# Fitting a nanobody to the strands of a glyoxylase-like hydrolase

How does a binder grip a protein surface made largely of β-strands? Exposed backbone groups, acidic side chains and nonpolar patches lie close together on this one, and a polar group that gives up its water needs a new partner in return. The target is a glyoxylase-like metal-dependent hydrolase of the beta-lactamase superfamily II, and the binder is a 126-residue nanobody. All structures and binding outcomes here are computed, and none has been measured.

Target sequence: MLFRQYLLTNPIAASYLLGCGSLSQGVVVDPLEDEVDIYIEEAKKLGMNIVYVIDTHLHADHVSGAKKLVEKTGAQYILHQSADTSYDFTPVQDGDELMAGNTKLTFLHTPGHTPEHISVVVTDTTRGDQPWFVLTGHTLMVGDAGRTELASSIEEGAKDLFESLKKLTSLEDHIEVYPGAFSGSVCGRKLSGKPSSTIGFEKRFNHALQIGNKEEFIDYMTKDVPPRPDNFKEIRKKNQGKL

Starting nanobody: QVQLQESGGGLVQAGGSLRLSCAASGNISIRILFGWYRQAPGKERELVASILFPRFTYYADSVKGRFTISRDNAKNTVYLQMNSLKPEDTAVYYCAAAVIERLIPDVLPNAEYDYWGQGTQVTVSS

A model of the two together, with the target as the first chain:
């Protein structure tokens, strides 16, 4: 498996290029608009055609690179089927599986940060049949969980996030966690600067995962929320194609 | 429940083109897989092409590069554009549909279809 993590500091975001070099099929996850040529150039160097572009959710902190990537590559643009957009995309739902060469992508519906949020479980079928890592977007992040008041109602988002975090922590402990954001992001509170973890480590040391009572979790997620970014609604509308 | 009606069959010379249409009605979900099958006299019915979403398509090896499946969700209509037709493409062409509960690898070539049209004849003269 080929794998690249891109860490940007303005805006603070993580994006991913991954796939199967032997069958020349690549995937970009959570691309940024200004970084589109980087993904294309790296895929070309690695001998991959970009066949899927995935947004884990309709972002409010940056303009997605998916539109430009799809135009330049002809890749399928993947969103959860509930995504509210003005444009066509390839819809997925909880438990759907797709292949990029020998790389298996399993989609989990993990709402909370947004209603259409998905996490992508990745298996390298040349190594085995078990999941290796999960791209968690803004649901489970290293050291915390995603805020719920930007694109969801604050209470309904927190209820959904509680269930979504239970779904993710049911994955095996060895499975690596690769988030959509890290320390300094406007979409999180107490995020780690280390841009990866494991399910097992987060279960033990991430306080958001140690709250077993749903009402207590909702209070935790709704208390002391950071200030809203001024432009988050406009960015999300742009990513919906509603500007 | 889904009803399917094919149209666009006919007689064509080798090297020519036809466009088959399949109008779908009833309870059409976004998760409905459409397929085009064909059956030549004395042969078993074979899958020619299938489509679940735009650009989520499958083609039998015998038609790759010559046939294109597409769907218009606003009209609930599936198309099979058949180019560079050969006499061996002569068959009754059937539209079929299946509701897909979960997307899995290789669903497009391997699905079982629950709903069938009555068929349309395509005849390719040499």
């Amino acid at each position: 498996m080929l794998f690249r993590q891109y860490l940007l500091t303005n805006p603070i975001a993580a994006s991913y290029l991954l796939g199967c070099g032997s069958l020349s099929q690549g995937v970009v996850v959570d691309p940024l608009e200004d970084e589109v040529d980087i993904y294309i150039e790296e895929a070309k160097k690695l001998g991959m055609n970009i066949v899927y572009v995935i947004d884990t959710h309709l972002h409010a902190d940056h303009v997605s690179g998916a539109k430009k990537l799809v135009e330049k590559t002809g890749a399928q643009y993947i969103l959860h089927q509930s995504a509210d957009t003005s444009y066509d995309f390839t819809p997925v739902q909880d438990g759907d599986e797709l292949m990029a060469g020998n790389t298996k992508l399993t989609f989990l519906h993990t709402p909370g940060h947004t209603p259409e949020h998905i996490s992508v479980v990745v298996t390298d079928t040349t190594r085995g049949d078990q999941p290796w890592f999960v791209l968690t977007g803004h649901t489970l992040m290293v050291g915390d969980a995603g805020r719920t008041e930007l694109a969801s109602s604050i209470e309904e988002g927190a209820k959904d996030l509680f269930e979504s975090l239970k779904k993710l922590t049911s994955l095996e402990d060895h499975i690596e966690v690769y988030p959509g954001a890290f320390s300094g992001s406007v979409c999180g509170r107490k995020l780690s600067g280390k841009p990866s973890s494991t399910i097992g480590f987060e279960k033990r040391f991430n306080h958001a995962l140690q709250i077993g009572n749903k009402e207590e979790f909702i209070d935790y997620m709704t208390k002391d929320v950071p200030p809203r970014p001024d432009n988050f609604k406009e960015i999300r509308k742009k990513n919906q194609g509603k500007l | 429940q889904v009803q399917l009606q094919e149209s666009g069959g006919g007689l064509v010379q080798a090297g020519g083109s036809l466009r088959l249409s399949c109008a779908a009605s009833g309870n059409i979900s976004i998760r409905i897989l459409f397929g085009w099958y064909r059956q030549a006299p004395g042969k078993e019915r074979e899958l020619v092409a299938s489509i679940l979403f735009p650009r989520f398509t499958y083609y039998a090896d015998s038609v790759k590069g010559r046939f294109t499946i597409s769907r218009d969700n606003a009209k609930n209509t599936v198309y099979l554009q058949m180019n560079s037709l050969k006499p061996e493409d002569t068959a009754v062409y059937y539209c079929a549909a299946a509701v897909i509960e979960r997307l899995i690898p290789d669903v497009l070539p391997n699905a079982e279809y629950d709903y069938w049209g009555q068929g349309t004849q395509v005849t390719v003269s040499s």

Numbering runs sequentially along each chain, with no antibody scheme. The site centers on the target's stretch from Phe89 to Met99, with Tyr52 and Gln76 nearby. Every mutation is in the binder, and each variant is made from and compared with the current lead, the best design so far, which at first is the starting nanobody.

## R31N, R55F and P105N

Suppose R31N, R55F and P105N are introduced together. What happens to binding?

It is predicted to weaken sharply. In the current lead, Arg31 in CDR1 packs on the target's Gln93 and forms a salt bridge with its Asp96. The binder's Arg55, in CDR2, hydrogen-bonds to the target's Ala75 backbone and, through its own backbone, to Gln76. Pro105 in CDR3 rests on the target's Glu97 and Met99.

Asparagine cannot make a salt bridge, and phenylalanine has no side-chain donor. The variant has no reliable modelled placement, however, and the blame cannot be divided among its mutations.

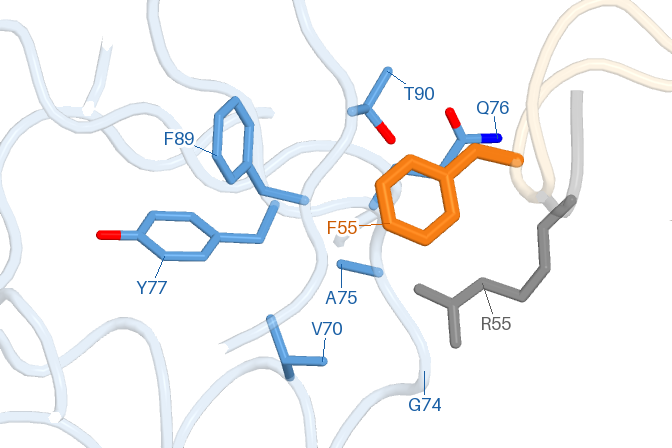
R55F near the target's Ala75, Gln76 and Thr90, with the variant laid onto the earlier pose, the old side chain gray, the new one orange and target residues blue. Throughout, dashed lines are the polar contacts of just the one model drawn; some don't hold up in repeat predictions, and the text doesn't count them.

## P54F, R55W and I104H

How do P54F, R55W and I104H rate as a modification?

Harmful, the prediction says. The binder's Pro54 has no lasting target contact, and its Ile104 only grazes the target's Glu97. Removing proline may loosen CDR2, while tryptophan replaces the arginine that bonds to the target's Ala75 backbone. No dependable binding arrangement emerges, so this result is no verdict on any one mutation.

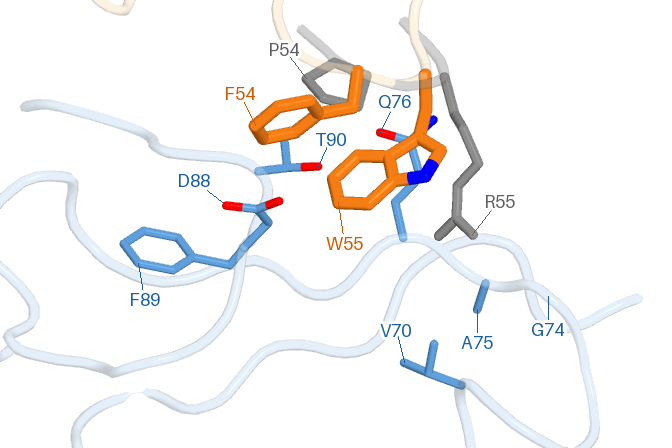
R55W and P54F, with the target's Ala75, Gln76, Phe89 and Thr90.

## R31H, E101T and L103H

Would you expect R31H, E101T and L103H to loosen the binder's hold?

Yes, the modelled hold loosens greatly. In the current lead, Glu101 in CDR3 uses its backbone to bond to the target's Gln93. Its neighbor Leu103 makes backbone hydrogen bonds with the target's Asp96 and Glu97, and packs on Asp96 and Leu98.

Such bonds can survive a side-chain change if the loop keeps its shape, but this variant's position on the target is uncertain. Histidine is a polar substitute for leucine and, being mostly neutral, a poor one for the binder's Arg31. Either change could contribute, as could the threonine.

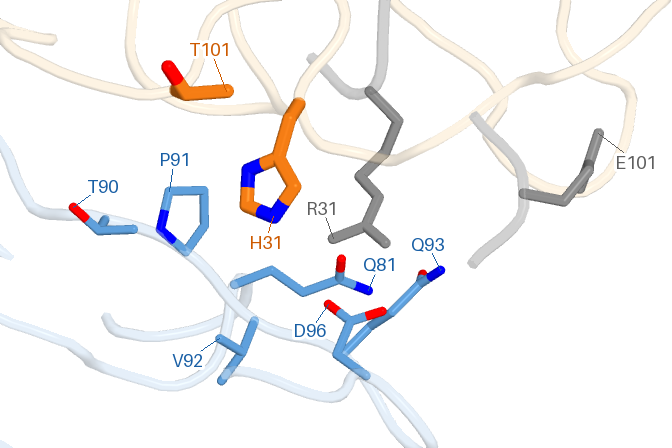
R31H and E101T beside the target's Pro91, Gln93 and Asp96.

## F53Y, R102T and I104G

True or false: F53Y, R102T and I104G change binding very little.

False; predicted binding deteriorates badly, leaving no trustworthy model of the complex. The binder's Phe53, in CDR2, lies against the target's Thr90 and Pro91. Arg102 in CDR3 packs on the target's Gly95, bonds to its backbone and pairs with Glu97. Threonine lacks arginine's reach and charge, tyrosine adds a hydroxyl to accommodate, and glycine may make CDR3 floppier. All are plausible costs, though none is tested alone.

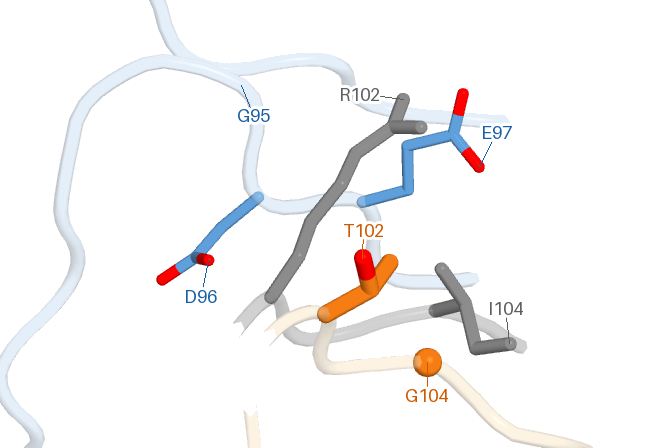
R102T and I104G by the target's Gly95, Asp96 and Glu97, with the variant laid onto the earlier pose.

## R55Q, I104R and P105M

Are R55Q, I104R and P105M positive, negative or null for affinity?

Strongly negative, by prediction. A new arginine near the target's Glu97 might look attractive, but the variant finds no convincing placement in which to show a salt bridge. Glutamine at binder position 55 may fall short of the target's Ala75 backbone, and methionine at 105 gives up the rigid ring that sits on the target's Glu97 and Met99.

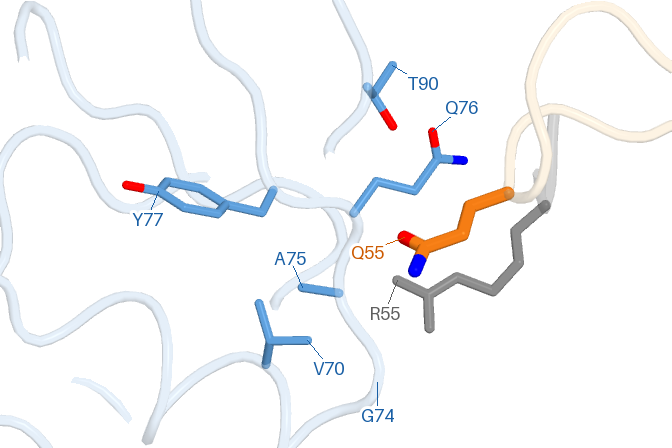
R55Q with the target's Gly74, Ala75, Gln76 and Thr90.

## I30V, F53L and P105E

Do I30V, F53L and P105E improve or worsen binding?

They worsen it greatly in the calculation, and the new contacts cannot be established. The binder's Ile30, in CDR1, and its Phe53 both pack on the target's Pro91, so shrinking both may leave that ring poorly covered. Glutamate at binder position 105 could also be repelled by the target's Glu97. Every variant replacing the binder's Pro105 has fared badly, though always with other mutations present.

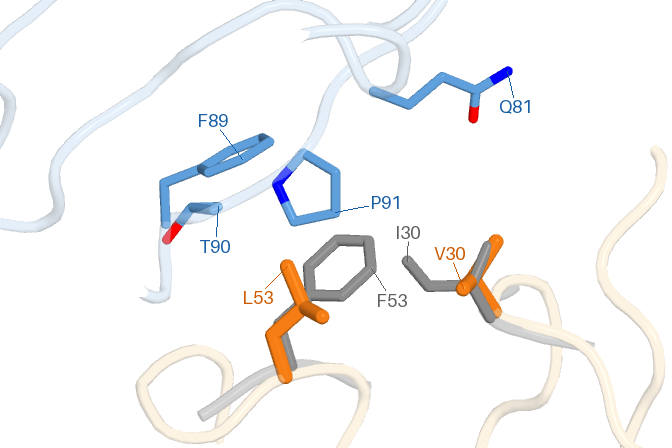
F53L and I30V near the target's Phe89, Thr90 and Pro91, with the variant laid onto the earlier pose.

## R31V

Suppose R31V is introduced alone. What happens?

Binding is expected to become much weaker, and the model no longer places the nanobody with any certainty. This time one mutation is responsible. The binder's Arg31 lays its long chain on the target's Gln93 and offers a positive tip to Asp96. Short, uncharged valine cannot supply that combination, which suggests the arginine is an anchor.

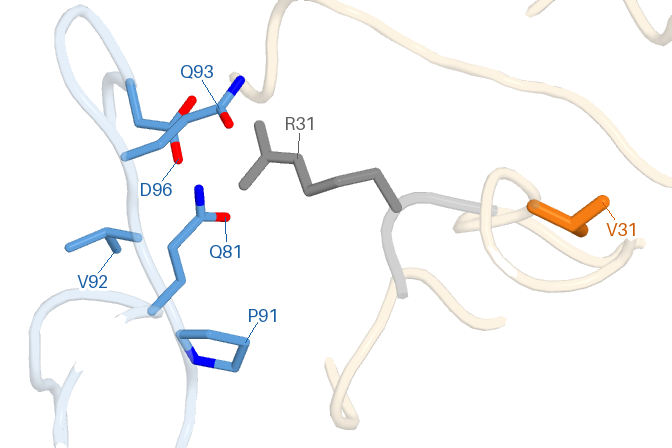
R31V by the target's Gln93 and Asp96, with the variant laid onto the earlier pose.

## R31Q, R55Y and E101H

How do R31Q, R55Y and E101H rate?

Very harmful to predicted binding, with no settled arrangement on the target. Glutamine at binder position 31 keeps some length and can hydrogen-bond, but has no charge for the target's Asp96. That loss may be enough, although the other mutations also alter residues that bond to the target's Ala75, Gln76 and Gln93. The starting nanobody remains the current lead.

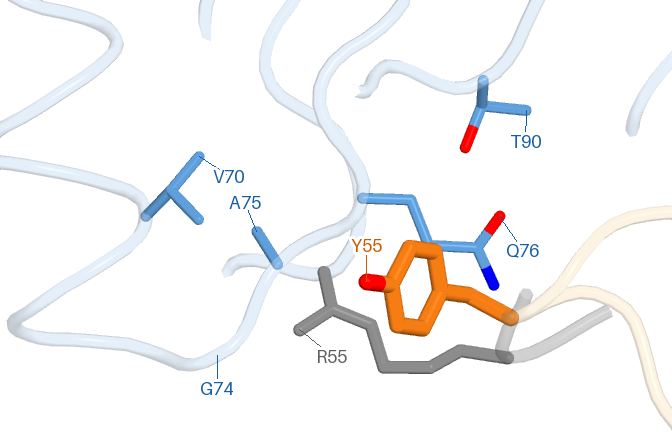
R55Y near the target's Ala75, Gln76 and Thr90, with the variant laid onto the earlier pose.

## F56M

Would you expect F56M to loosen the hold?

No, it tightens the predicted hold. Phe56 in CDR2 packs on the target's Gln76 and Leu98. Methionine keeps only the Gln76 contact, while the binder's neighboring Arg55 gains packing on that same glutamine. A slimmer, flexible side chain may let the loop settle more comfortably, though the contacts explain the gain only in part. This variant becomes the current lead.

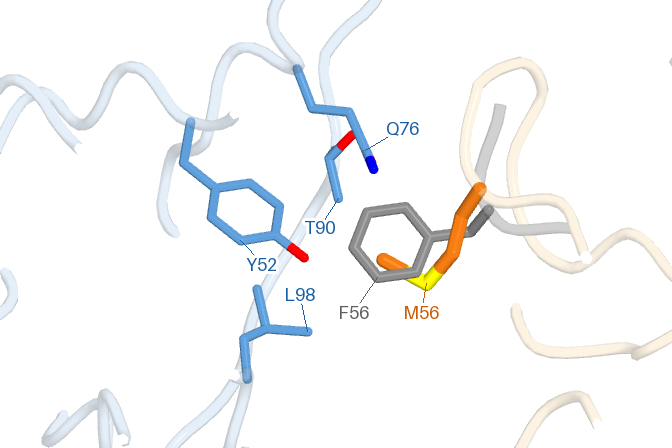
F56M among the target's Tyr52, Gln76, Thr90 and Leu98.

## R55W, L103I and I104T

True or false: R55W, L103I and I104T change binding very little.

False; modelled binding improves. The binder's Trp55 gives up arginine's bond to the target's Ala75, but packs on Tyr52, Gln76 and Thr90 and hydrogen-bonds to the last two. A broad ring carrying an NH donor suits such a partly aromatic, partly polar patch. The binder's Ile103 keeps the backbone bonds to the target's Asp96 and Glu97 and still packs on Asp96, but loses Leu98. Thr104 in the binder, like the isoleucine before it, merely brushes the target's Glu97.

Tryptophan is the likeliest contributor, but it is not isolated here. Its earlier poor showing came with different companions and before F56M, so context appears to matter. All three mutations enter the current lead.

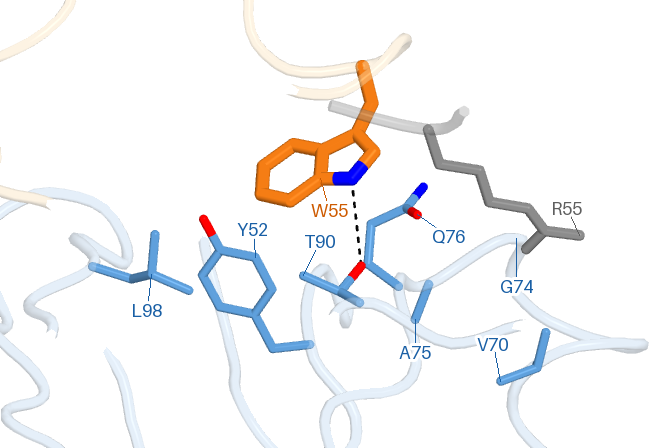
R55W with the target's Tyr52, Ala75, Gln76 and Thr90.

## I30R

Is I30R positive, negative or null for affinity?

Positive, according to the prediction. In the current lead, the binder's Ile30 no longer touches the target consistently. Arginine reaches the target's Pro91 and packs on it, and the binder's Arg31 gains a hydrogen bond to that proline's backbone. The new arginine forms no salt bridge, so the benefit probably comes from its reach and a better-seated CDR1. I30R is carried forward.

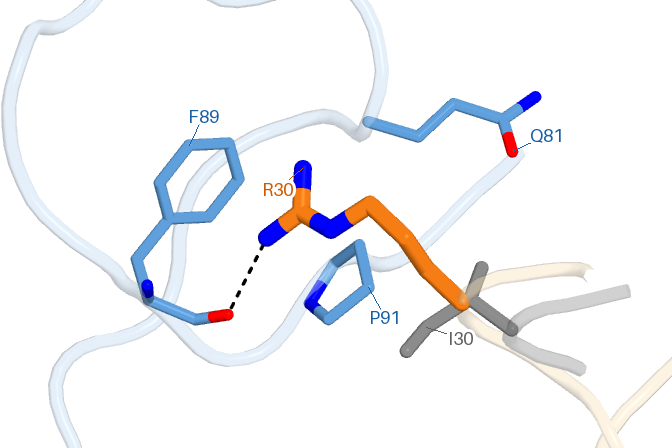
I30R beside the target's Gln81, Phe89 and Pro91.

## R31I

Does R31I improve or worsen binding?

It worsens computed binding severely, and no credible placement remains. The binder's Arg31 now engages the target's Pro91 backbone as well as Gln93 and Asp96. Isoleucine offers bulk without a charge or side-chain donor, and the arginine next door evidently cannot stand in. Arg31 stays.

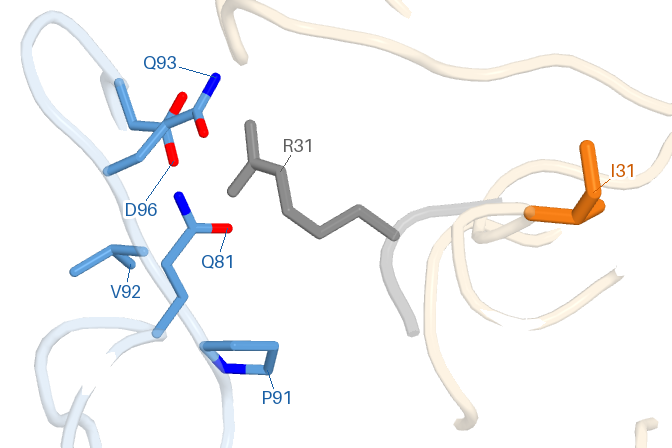
R31I near the target's Pro91, Gln93 and Asp96, with the variant laid onto the earlier pose.

## W55T

Suppose W55T is introduced. What happens to binding?

It is predicted to fall steeply. The binder's Thr55 still hydrogen-bonds to the target's Thr90 and, through its backbone, to Gln76. Its packing, though, shifts from the target's Tyr52, Gln76 and Thr90 to Asp88 and Phe89. Over in CDR3, Arg102 loses its bond to the target's Gly95 backbone. Hydrogen bonding alone seems insufficient here, and the large ring probably helps seat the whole binder. The current lead keeps Trp55.

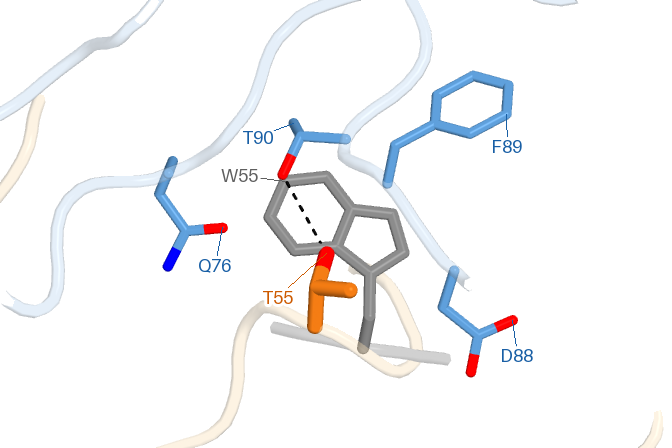
W55T with the target's Gln76, Asp88, Phe89 and Thr90, with the old binder laid onto the new pose.

## P54E, T57I and A98V

How do P54E, T57I and A98V rate?

Beneficial for predicted binding. Binder positions 54 and 57 in CDR2 and 98 in CDR3 make no persistent target contact before or after, so contacts do not explain the gain. The mutations may influence loop shape, but none can be credited individually. All three join the current lead.

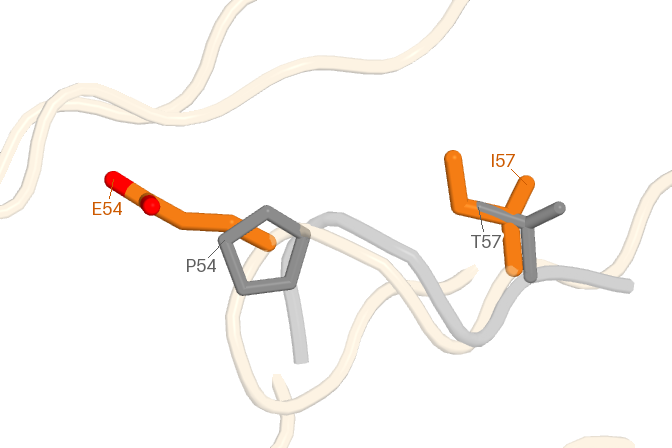
P54E and T57I, with no target residue close enough to be drawn.

## The resulting design

Which design is best overall?

The last variant, which carries I30R, P54E, R55W, F56M, T57I, A98V, L103I and I104T. It is predicted to bind far better than the starting nanobody, with a confidently modelled interface.

Final nanobody: QVQLQESGGGLVQAGGSLRLSCAASGNISRRILFGWYRQAPGKERELVASILFEWMIYYADSVKGRFTISRDNAKNTVYLQMNSLKPEDTAVYYCAAVVIERITPDVLPNAEYDYWGQGTQVTVSS

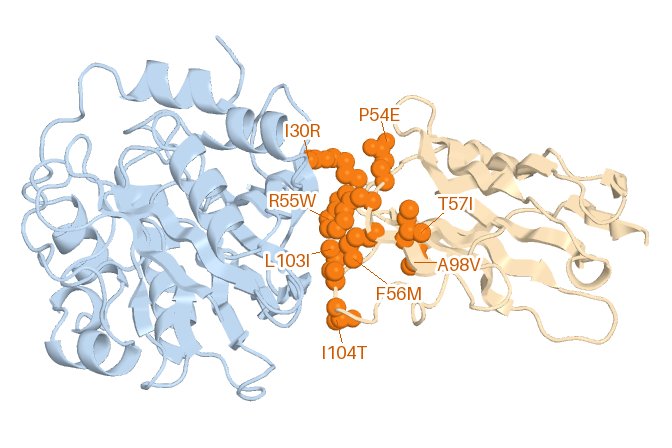
The whole final complex, with the target pale blue, the binder pale orange and side chains that differ from the start as orange spheres.

## What does this target want from a binder?

The predictions most clearly favor arginine at binder position 31, reaching the target's Pro91 backbone, Gln93 and Asp96, and tryptophan at 55, covering its Tyr52, Gln76 and Thr90. They also favor a long arginine at binder position 30, which ends up on the target's Phe89 and Pro91, and a flexible methionine at 56, which ends up on the target's Leu98.

The binder's Glu101 and Ile103 supply backbone bonds to the target's Gln93, Asp96 and Glu97. Aromatic Phe53, positive Arg102 and rigid Pro105 in the binder also look worth keeping, although they are only ever changed in groups. Above all, the predictions argue against short or uncharged side chains at binder position 31, and against trading the ring at 55 for a small polar group.